The starting design is an 88-residue minibinder that lays two helices against a molybdenum cofactor biosynthesis protein from Actinomycetota.

Target sequence: MRACVLTVSDGVFHGVREDGSGDLLAERATAAGFEVVDRAVVPDEVGAIMAHVVTWADTPDAPELVLVTGGTGFAPRDVTPEALAPVYDRRTPGIDEAMRAFSMRAKPHGMLSRGVSGIRGRTLILSFPGSPKACDELFGVVEPVLDHALKLLRSDPTEHL

Starting design: HLSRRLRALLREARRIFRELSKIQREFTEEFIELKRRLEEIDEDSPEAEDLRRRASRALRGIIYYGRLLFAVYRLIKRLEEEIEDDDD

In silico complex, binder last:
């Protein structure tokens, strides 16, 4: 199975900061058995986020998984939910709920995450907070169901893929 | 003088980036509005089919201008680096 990683960060995009969260998600995906086939960094801009995610999901050779980190909080430039939600064919609220529930058990500030995950075509798109620590913990929350979820998403009721 | 030519090119590239960004934002706003309207109507109606076509066209615009913005951004970074090197 193949994955892509998108880092949404003005600081990383402009070279002010290293991409710790993107690196971590790529490492975790690789350890979970995915081939990370592409990575990108974009500023906190709706159009940039949409362009990358749709470009990955709408090819005949689309990855099974896209991991997006950053832009899920209350800061004025946090726009990732607004960029991702309109491009989904279907929402995956149970995944978002599990991630928020985990974060809230650690500290109440977890309720402030606005992350929205979903499905476009045959690609699962997961939205993570911007910190490497949060990415590591929340990947662990979803990892146990990824293989099963992606097999379901890619299954054909009349034939195997 | 090379430094002045580089700064003039950088100024032009930044201006072009801002103009392309405005265009992409227009397609982005249109796409979001069309998707919102699609949620309010019968998905099987002729109006829904028209809105889907218009939304698809707006999305292609977002992608097209996104590629242009990325290319201009790379040029801006190269010019900034050349100016920094010249200042040494």
């Amino acid at each position: 199975m193949r994955a892509c990683v998108l880092t949404v960060s003005d600081g990383v995009f402009h070279g002010v900061r290293e991409d710790g969260s993107g690196d971590l998600l790529a490492e975790r995906a690789t350890a979970a058995g995915f081939e990370v086939v592409d990575r990108a960094v974009v500023p906190d801009e709706v159009g940039a986020i949409m362009a990358h995610v749709v470009t990955w999901a709408d090819t005949p050779d689309a990855p099974e998984l896209v991991l997006v980190t950053g832009g899920t909080g209350f800061a004025p430039r946090d726009v990732t939910p607004e960029a991702l939600a309109p491009v989904y064919d279907r929402r995956t609220p149970g995944i978002d709920e599990a991630m928020r529930a985990f974060s809230m058990r650690a500290k109440p500030h977890g309720m402030l995450s606005r992350g929205v995950s979903g499905i476009r075509g045959r690609t699962l798109i997961l939205s993570f907070p911007g910190s490497p620590k949060a990415c590591d913990e929340l990947f662990g929350v979803v990892e146990p169901v990824l293989d099963h979820a992606l097999k379901l998403l890619r299954s054909d009721p009349t034939e195997h893929l | 003088h090379l430094s002045r030519r580089l700064r003039a090119l950088l100024r032009e590239a930044r201006r072009i980036f801002r103009e392309l960004s405005k265009i992409q934002r227009e397609f982005t706003e249109e796409f979001i509005e069309l998707k919102r309207r699609l949620e309010e109507i019968d998905e099987d109606s002729p109006e829904a089919e028209d809105l889907r076509r218009r939304a698809s066209r707006a999305l292609r615009g977002i992608i097209y201008y996104g590629r242009l913005l990325f290319a201009v951004y790379r040029l801006i970074k190269r010019l900034e680096e050349e100016i920094e090197d010249d200042d040494d």

On the binder's first helix, Gln24, Thr28, Phe31, Ile32 and Lys35 cover a largely nonpolar patch formed by target Val46, Gly47, Met50, Pro86 and Val87. On the second, Leu59, Ile62 and Ile63 follow the target helix from Gly47 to Val54, while Tyr73 rests against target Phe13 and hydrogen-bonds to its backbone.

All structures and outcomes here are computational predictions, not measurements. Each variant is made from and compared with the best design so far, called the template. Residues belong to the binder unless marked as the target's.

Do Ile63→Met, Tyr73→Val and Lys77→Thr cost us anything in binding to the target?

Prediction: Yes, a great deal, and the variant cannot be placed reliably. In the template, Ile63 meets target Val54, Tyr73 meets target Phe13, and Lys77 has no steady partner. Valine may be too short to stand in for the tyrosine ring, though the three mutations cannot be judged separately.

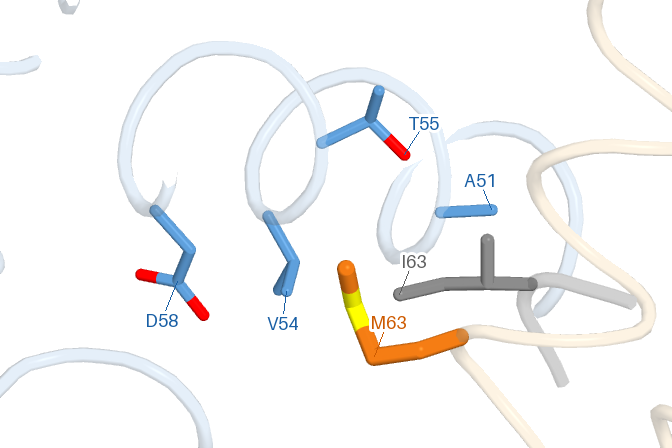
Ile63→Met near target Ala51, Val54 and Thr55, with the old side chain in gray, the new one in orange and target residues in blue. The close-ups each come from a single predicted structure, whose polar contacts are dashed; the discussion ignores those that don't recur across predictions.

Would the binder bind better or worse after Ile62→Val and Leu69→Lys?

Prediction: Better. Leu69 has no regular contact, whereas Lys69 forms a salt bridge with target Glu45. The smaller Val62 keeps target Gly47 but lets go of target Met50 and Ala51. Elsewhere, Leu59 gains target Met50, Phe70 gains target Phe13, and Lys35 eases away from target Pro86. The new charge pair is the likeliest benefit, and both mutations enter the template.

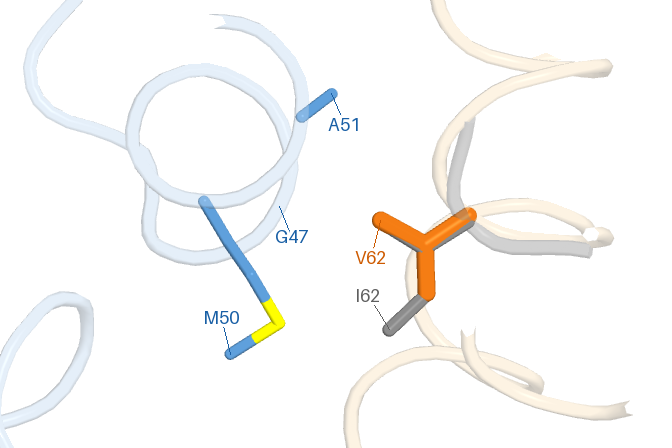
Ile62→Val beside target Gly47, Met50 and Ala51.

Is binding diminished in the variant with Thr28→Ser, Phe31→Leu and Lys69→Ala?

Prediction: Yes, greatly, and no dependable complex emerges. The template's Thr28 sits against target Val46, Gly47 and Met50, and Phe31 against target Met50 and Pro86. Both side chains shrink, and alanine cannot form the salt bridge to target Glu45, so both helices may lose their footing at once.

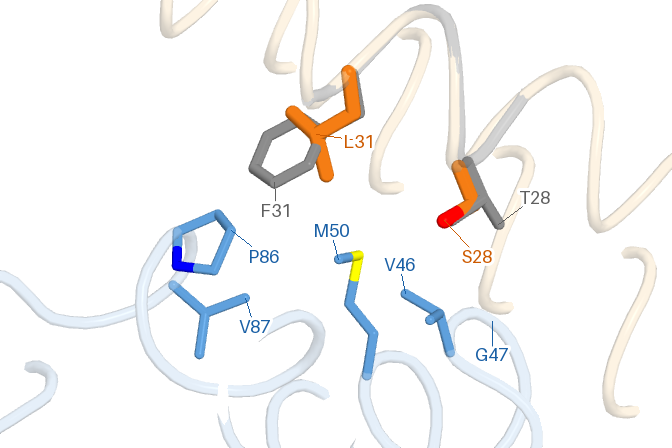
Thr28→Ser and Phe31→Leu, overlaid on the template's pose, near target Val46, Met50 and Pro86.

Do Leu59→Phe and Lys77→Arg cost us any binding?

Prediction: Yes, binding weakens. Leu59 lies against target Met50 and Val54, but Phe59 meets target Val87 instead. Ile32 also loses target Met50, and Phe70 loses target Phe13. Position 77 has no steady contact either way, which suggests that the bulky ring at 59 fits less well than leucine.

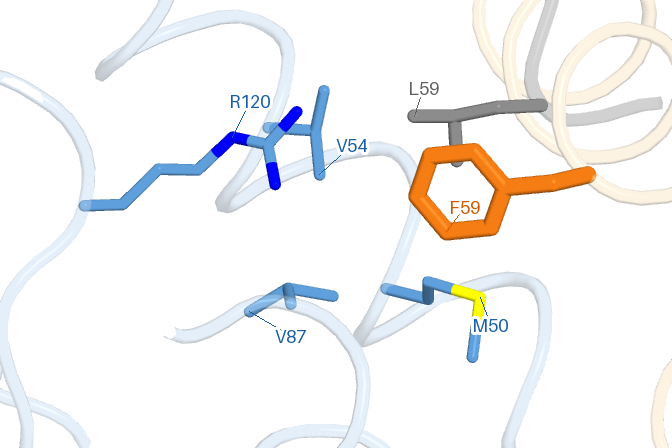
Leu59→Phe among target Met50, Val54, Val87 and Arg120.

Would binding be better or worse after Ile32→Met and Leu59→Lys?

Prediction: Much worse, apparently, with the binder's position left uncertain. Both original residues touch target Met50, and Leu59 also reaches target Val54. Burying a lysine's charge against these greasy side chains is probably costly, though the more flexible methionine could contribute.

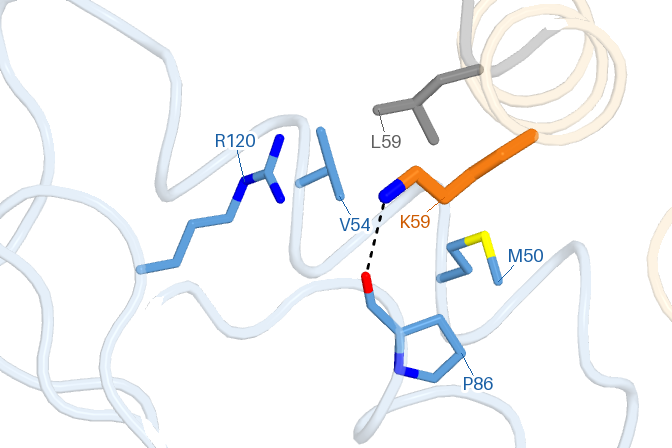
Leu59→Lys near target Met50, Val54, Pro86 and Arg120.

Is binding diminished in the Lys35→Glu and Lys77→Ile variant?

Prediction: Yes, sharply, and no trustworthy arrangement is found. In the template, Lys35 only grazes target Pro86 and Lys77 has no lasting partner, so the contacts do not explain the loss. The shift toward negative charge is one possible cause.

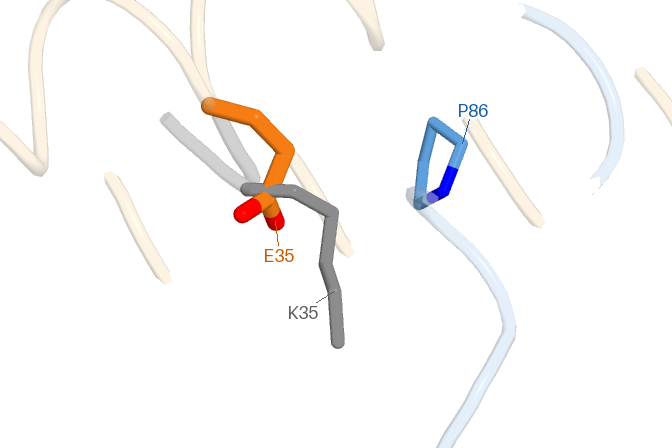
Lys35→Glu next to target Pro86.

Is there a binding cost to Gln24→Arg and Tyr73→Met?

Prediction: Yes, a large one, and the variant has no clear placement. The template's Gln24 hydrogen-bonds to the backbone of target Gly47, while Tyr73 leans on target Phe13 and hydrogen-bonds to target His14. Arginine may be too long for that close approach to the backbone, and methionine offers neither a ring nor a hydroxyl.

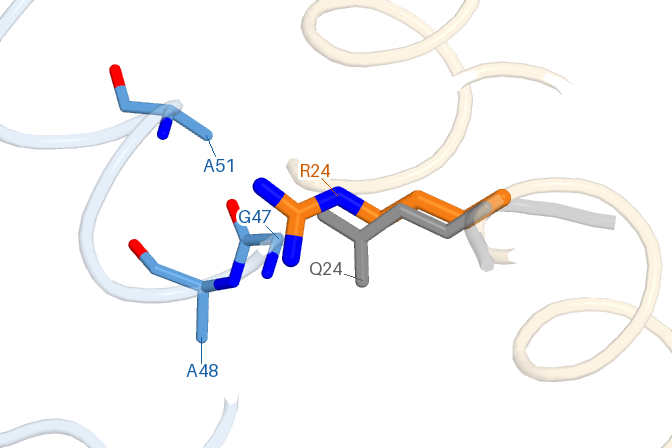
Gln24→Arg, overlaid on the template's pose, beside target Gly47, Ala48 and Ala51.

Would the binder do better or worse with Lys69→Glu and Tyr73→Thr?

Prediction: Worse, apparently. The salt bridge disappears, as Glu69 carries the same charge as target Glu45 and finds no other partner. Thr73 merely brushes target Phe13 and lacks the hydrogen bond to target His14, while Phe70 also slips off target Phe13. Charge repulsion and lost aromatic contact plausibly both matter.

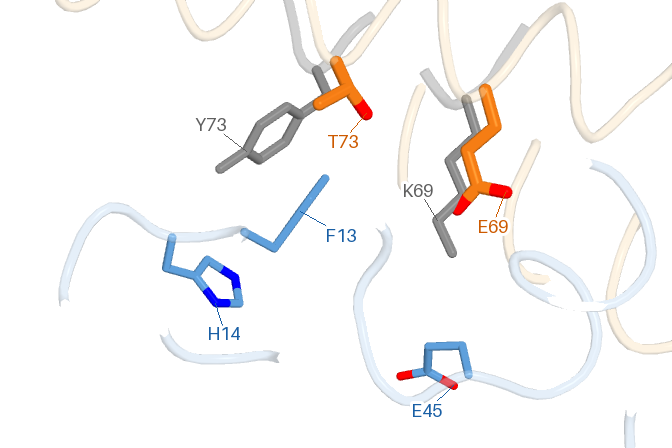
Tyr73→Thr and Lys69→Glu with target Phe13, His14 and Glu45.

Is binding diminished by Phe31→Arg, Phe70→Tyr and Tyr73→Gln?

Prediction: Yes, severely, leaving no reliable view of the new contacts. Arginine brings a charge to where Phe31 covers target Met50 and Pro86. Of the rings beside target Phe13, Phe70 gains a hydroxyl and Tyr73 gives way to an amide. These changes probably make a poorer match for both nonpolar patches.

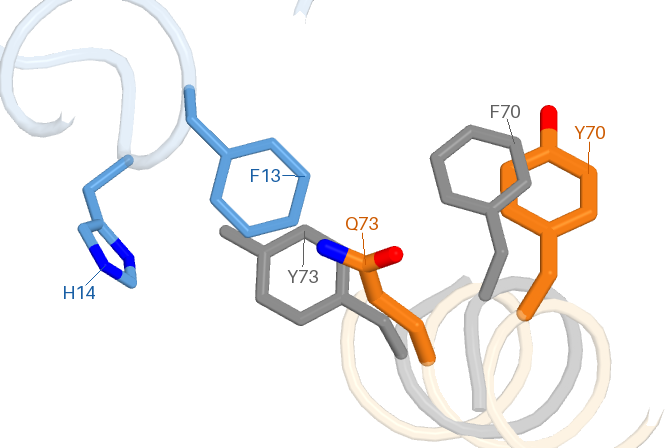
Phe70→Tyr and Tyr73→Gln, overlaid on the template's pose, near target Phe13 and His14.

Do Ile63→Lys and Lys69→Arg cost us anything in binding?

Prediction: Yes, a lot, and how the variant would sit is unclear. Ile63 provides nonpolar contact with target Ala51 and Val54, and Lys69 pairs with target Glu45. Arginine keeps the positive charge but changes its reach and shape, so the loss could come from that swap, the new charge at 63, or both.

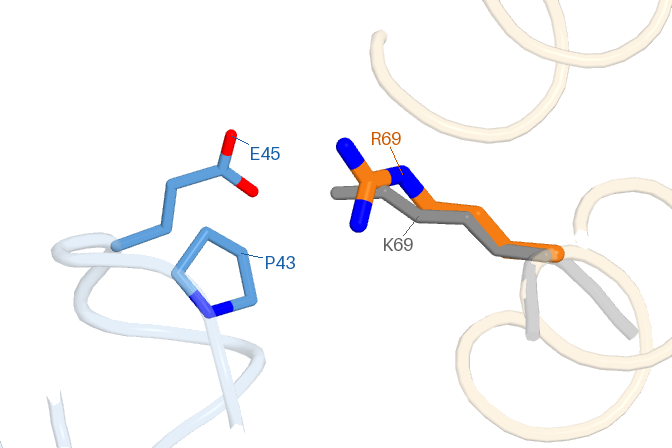
Lys69→Arg, overlaid on the template's pose, near target Pro43 and Glu45.

Would the binder bind better or worse after Arg57→Ala and Gly66→His?

Prediction: Better. Gly66, lacking a side chain, makes no steady contact. His66 nestles against target Ala48, Ala51 and His52 and hydrogen-bonds to that last residue. Its flat, polar ring seems to fill unused space, which is the likelier source of the gain because position 57 engages the target neither before nor after. Both mutations join the template.

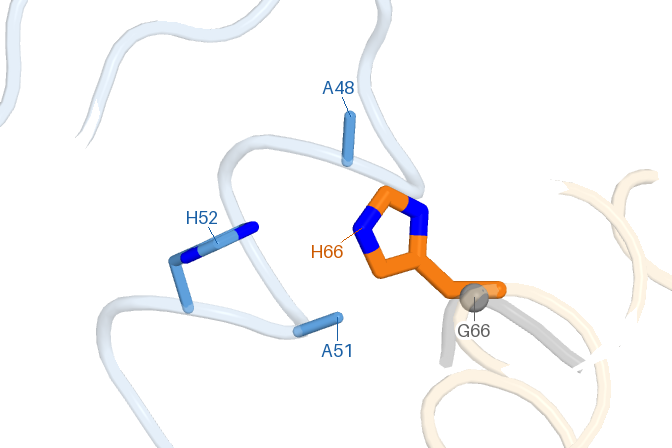
Gly66→His beside target Ala48, Ala51 and His52.

Is binding diminished in the variant with Leu59→Asp, His66→Met and Lys69→Arg?

Prediction: Yes, heavily, with no convincing fit to the target. Aspartate puts a charge where Leu59 meets target Met50 and Val54. Methionine is ill suited to replace the hydrogen bond to target His52, and arginine alters the partner of target Glu45. Any of these could do harm.

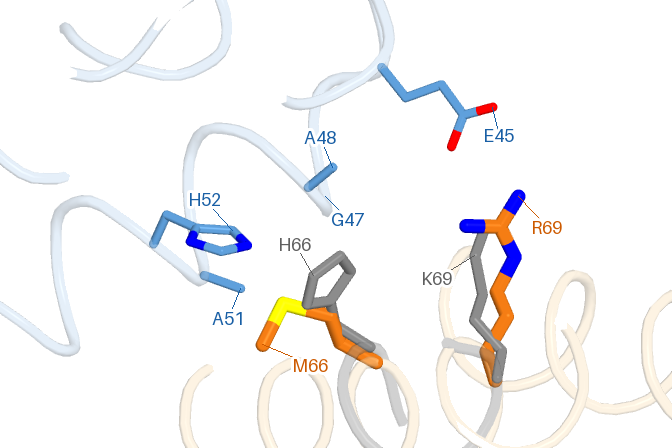
His66→Met and Lys69→Arg, overlaid on the template's pose, near target Glu45, Ala48, Ala51 and His52.

Do we give up any binding with Thr28→Ala, Glu33→Asp and Tyr73→His?

Prediction: No, we gain some. Ala28 keeps threonine's contacts with target Val46 and Met50, His73 keeps tyrosine's with target Phe13, and position 33 stays out of the interface. The additions come elsewhere: Phe17 reaches target Phe13, Val62 target Ala51, and Phe70 target His52. Smaller side chains may let the helices settle closer, though no single mutation can take the credit. All three pass into the template.

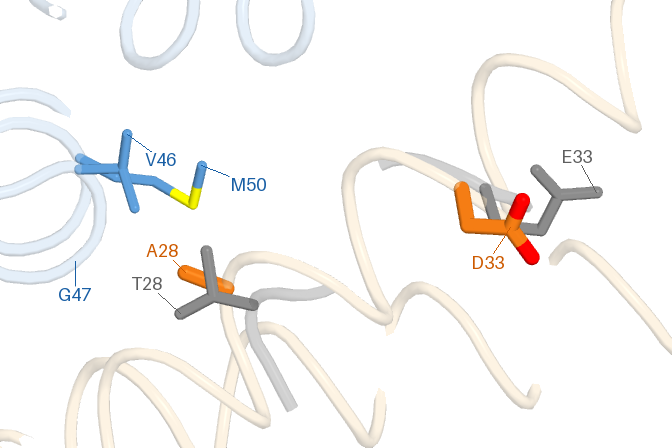
Thr28→Ala and Glu33→Asp, shown with target Val46, Gly47 and Met50.

Would binding be better or worse after Phe31→Leu, Lys35→Asp and Lys77→Glu?

Prediction: Far worse, apparently. Leu31 holds target Met50 but, unlike phenylalanine, misses target Pro86. Asp35 retains lysine's contact with that proline, while Glu77 gives up a faint touch on target Phe13 and His14. Leu59 also loses target Met50, and Phe70 loses target His52. The missing ring and the added negative charge are both plausible causes.

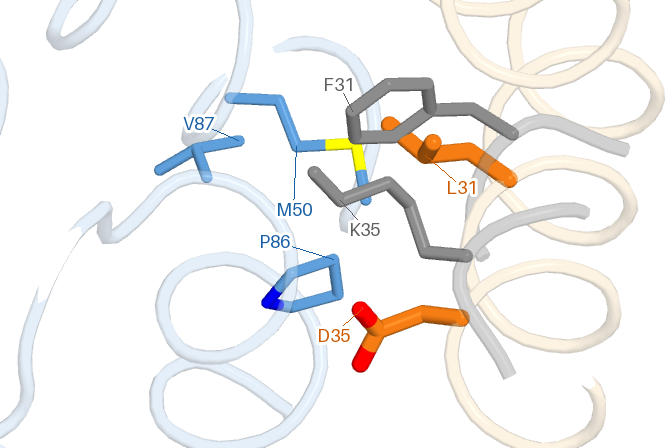
Phe31→Leu and Lys35→Asp near target Met50, Pro86 and Val87.

Is binding diminished in the Val62→Leu and Ile63→Lys variant?

Prediction: No, it is about the same, and the template stays. Leu62 covers target Gly47, Met50 and Ala51 just as valine does. Lys63 keeps target Val54, perhaps through its hydrocarbon stem, and trades target Ala51 for target Thr55. Ala28 loses target Val46 and Met50, and Lys35 loses target Pro86, without evident penalty. Lysine is thus tolerable at 63 here, which casts some suspicion on its earlier companion, Lys69→Arg.

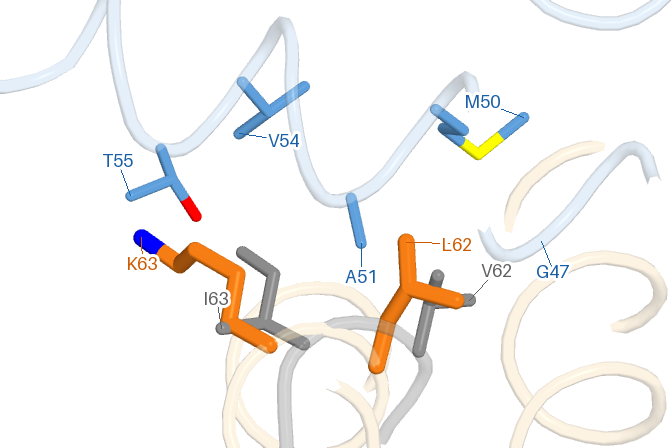
Val62→Leu and Ile63→Lys along target Gly47, Met50, Ala51, Val54 and Thr55.

Do Pro46→Asp and Asp85→Ala cost us anything in binding?

Prediction: No cost; binding holds at about the same level. Neither binder position engages the target before or after, which fits the neutral result, although Phe70 does lose touch with target His52. The template is unchanged.

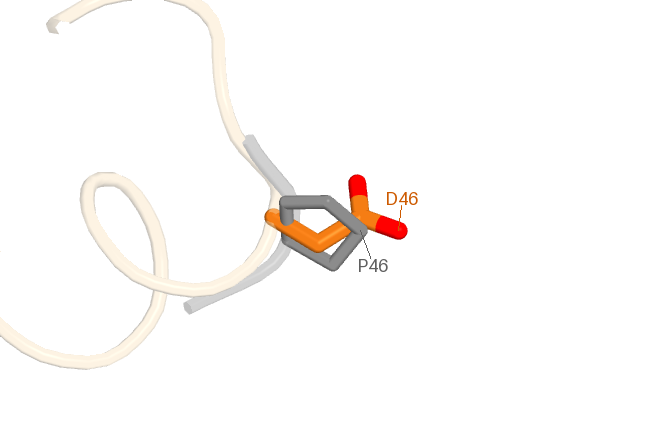
Pro46→Asp on the binder, with no target residue near enough to draw.

The best design overall carries Thr28→Ala, Glu33→Asp, Arg57→Ala, Ile62→Val, Gly66→His, Leu69→Lys and Tyr73→His. It is predicted to bind far better than the starting design, and its interface is modelled with confidence.

Final design: HLSRRLRALLREARRIFRELSKIQREFAEEFIDLKRRLEEIDEDSPEAEDLRRRASAALRGVIYYHRLKFAVHRLIKRLEEEIEDDDD

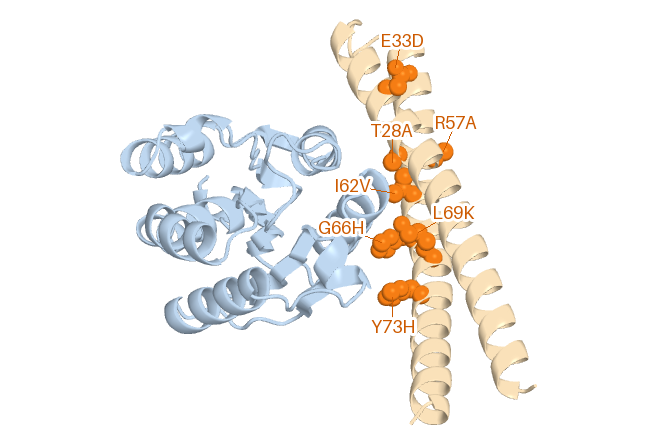
The whole final complex, with the target in pale blue, the binder in pale orange and side chains that differ from the start as orange spheres.

So what does this target want? Since mutations always come in groups here, each preference is an inference. The predictions favor a nonpolar core around target Met50, Val54 and Pro86, supplied by an aromatic Phe31 and aliphatic Ile32, Leu59 and Val62, with a small Ala28 alongside. Gln24 adds a hydrogen bond to the backbone of target Gly47. Positions 62 and 63 have some freedom, accepting leucine and lysine together.

Beyond that core, the predictions favor histidine at 66 to meet target His52, lysine at 69 to pair with target Glu45, and rings at 17, 70 and 73 around target Phe13. They argue against charge at 31 or 59, leucine at 31, phenylalanine at 59 and ringless residues at 73. Variants that make position 35 acidic or replace Lys69, even with arginine, are also consistently predicted to bind less well.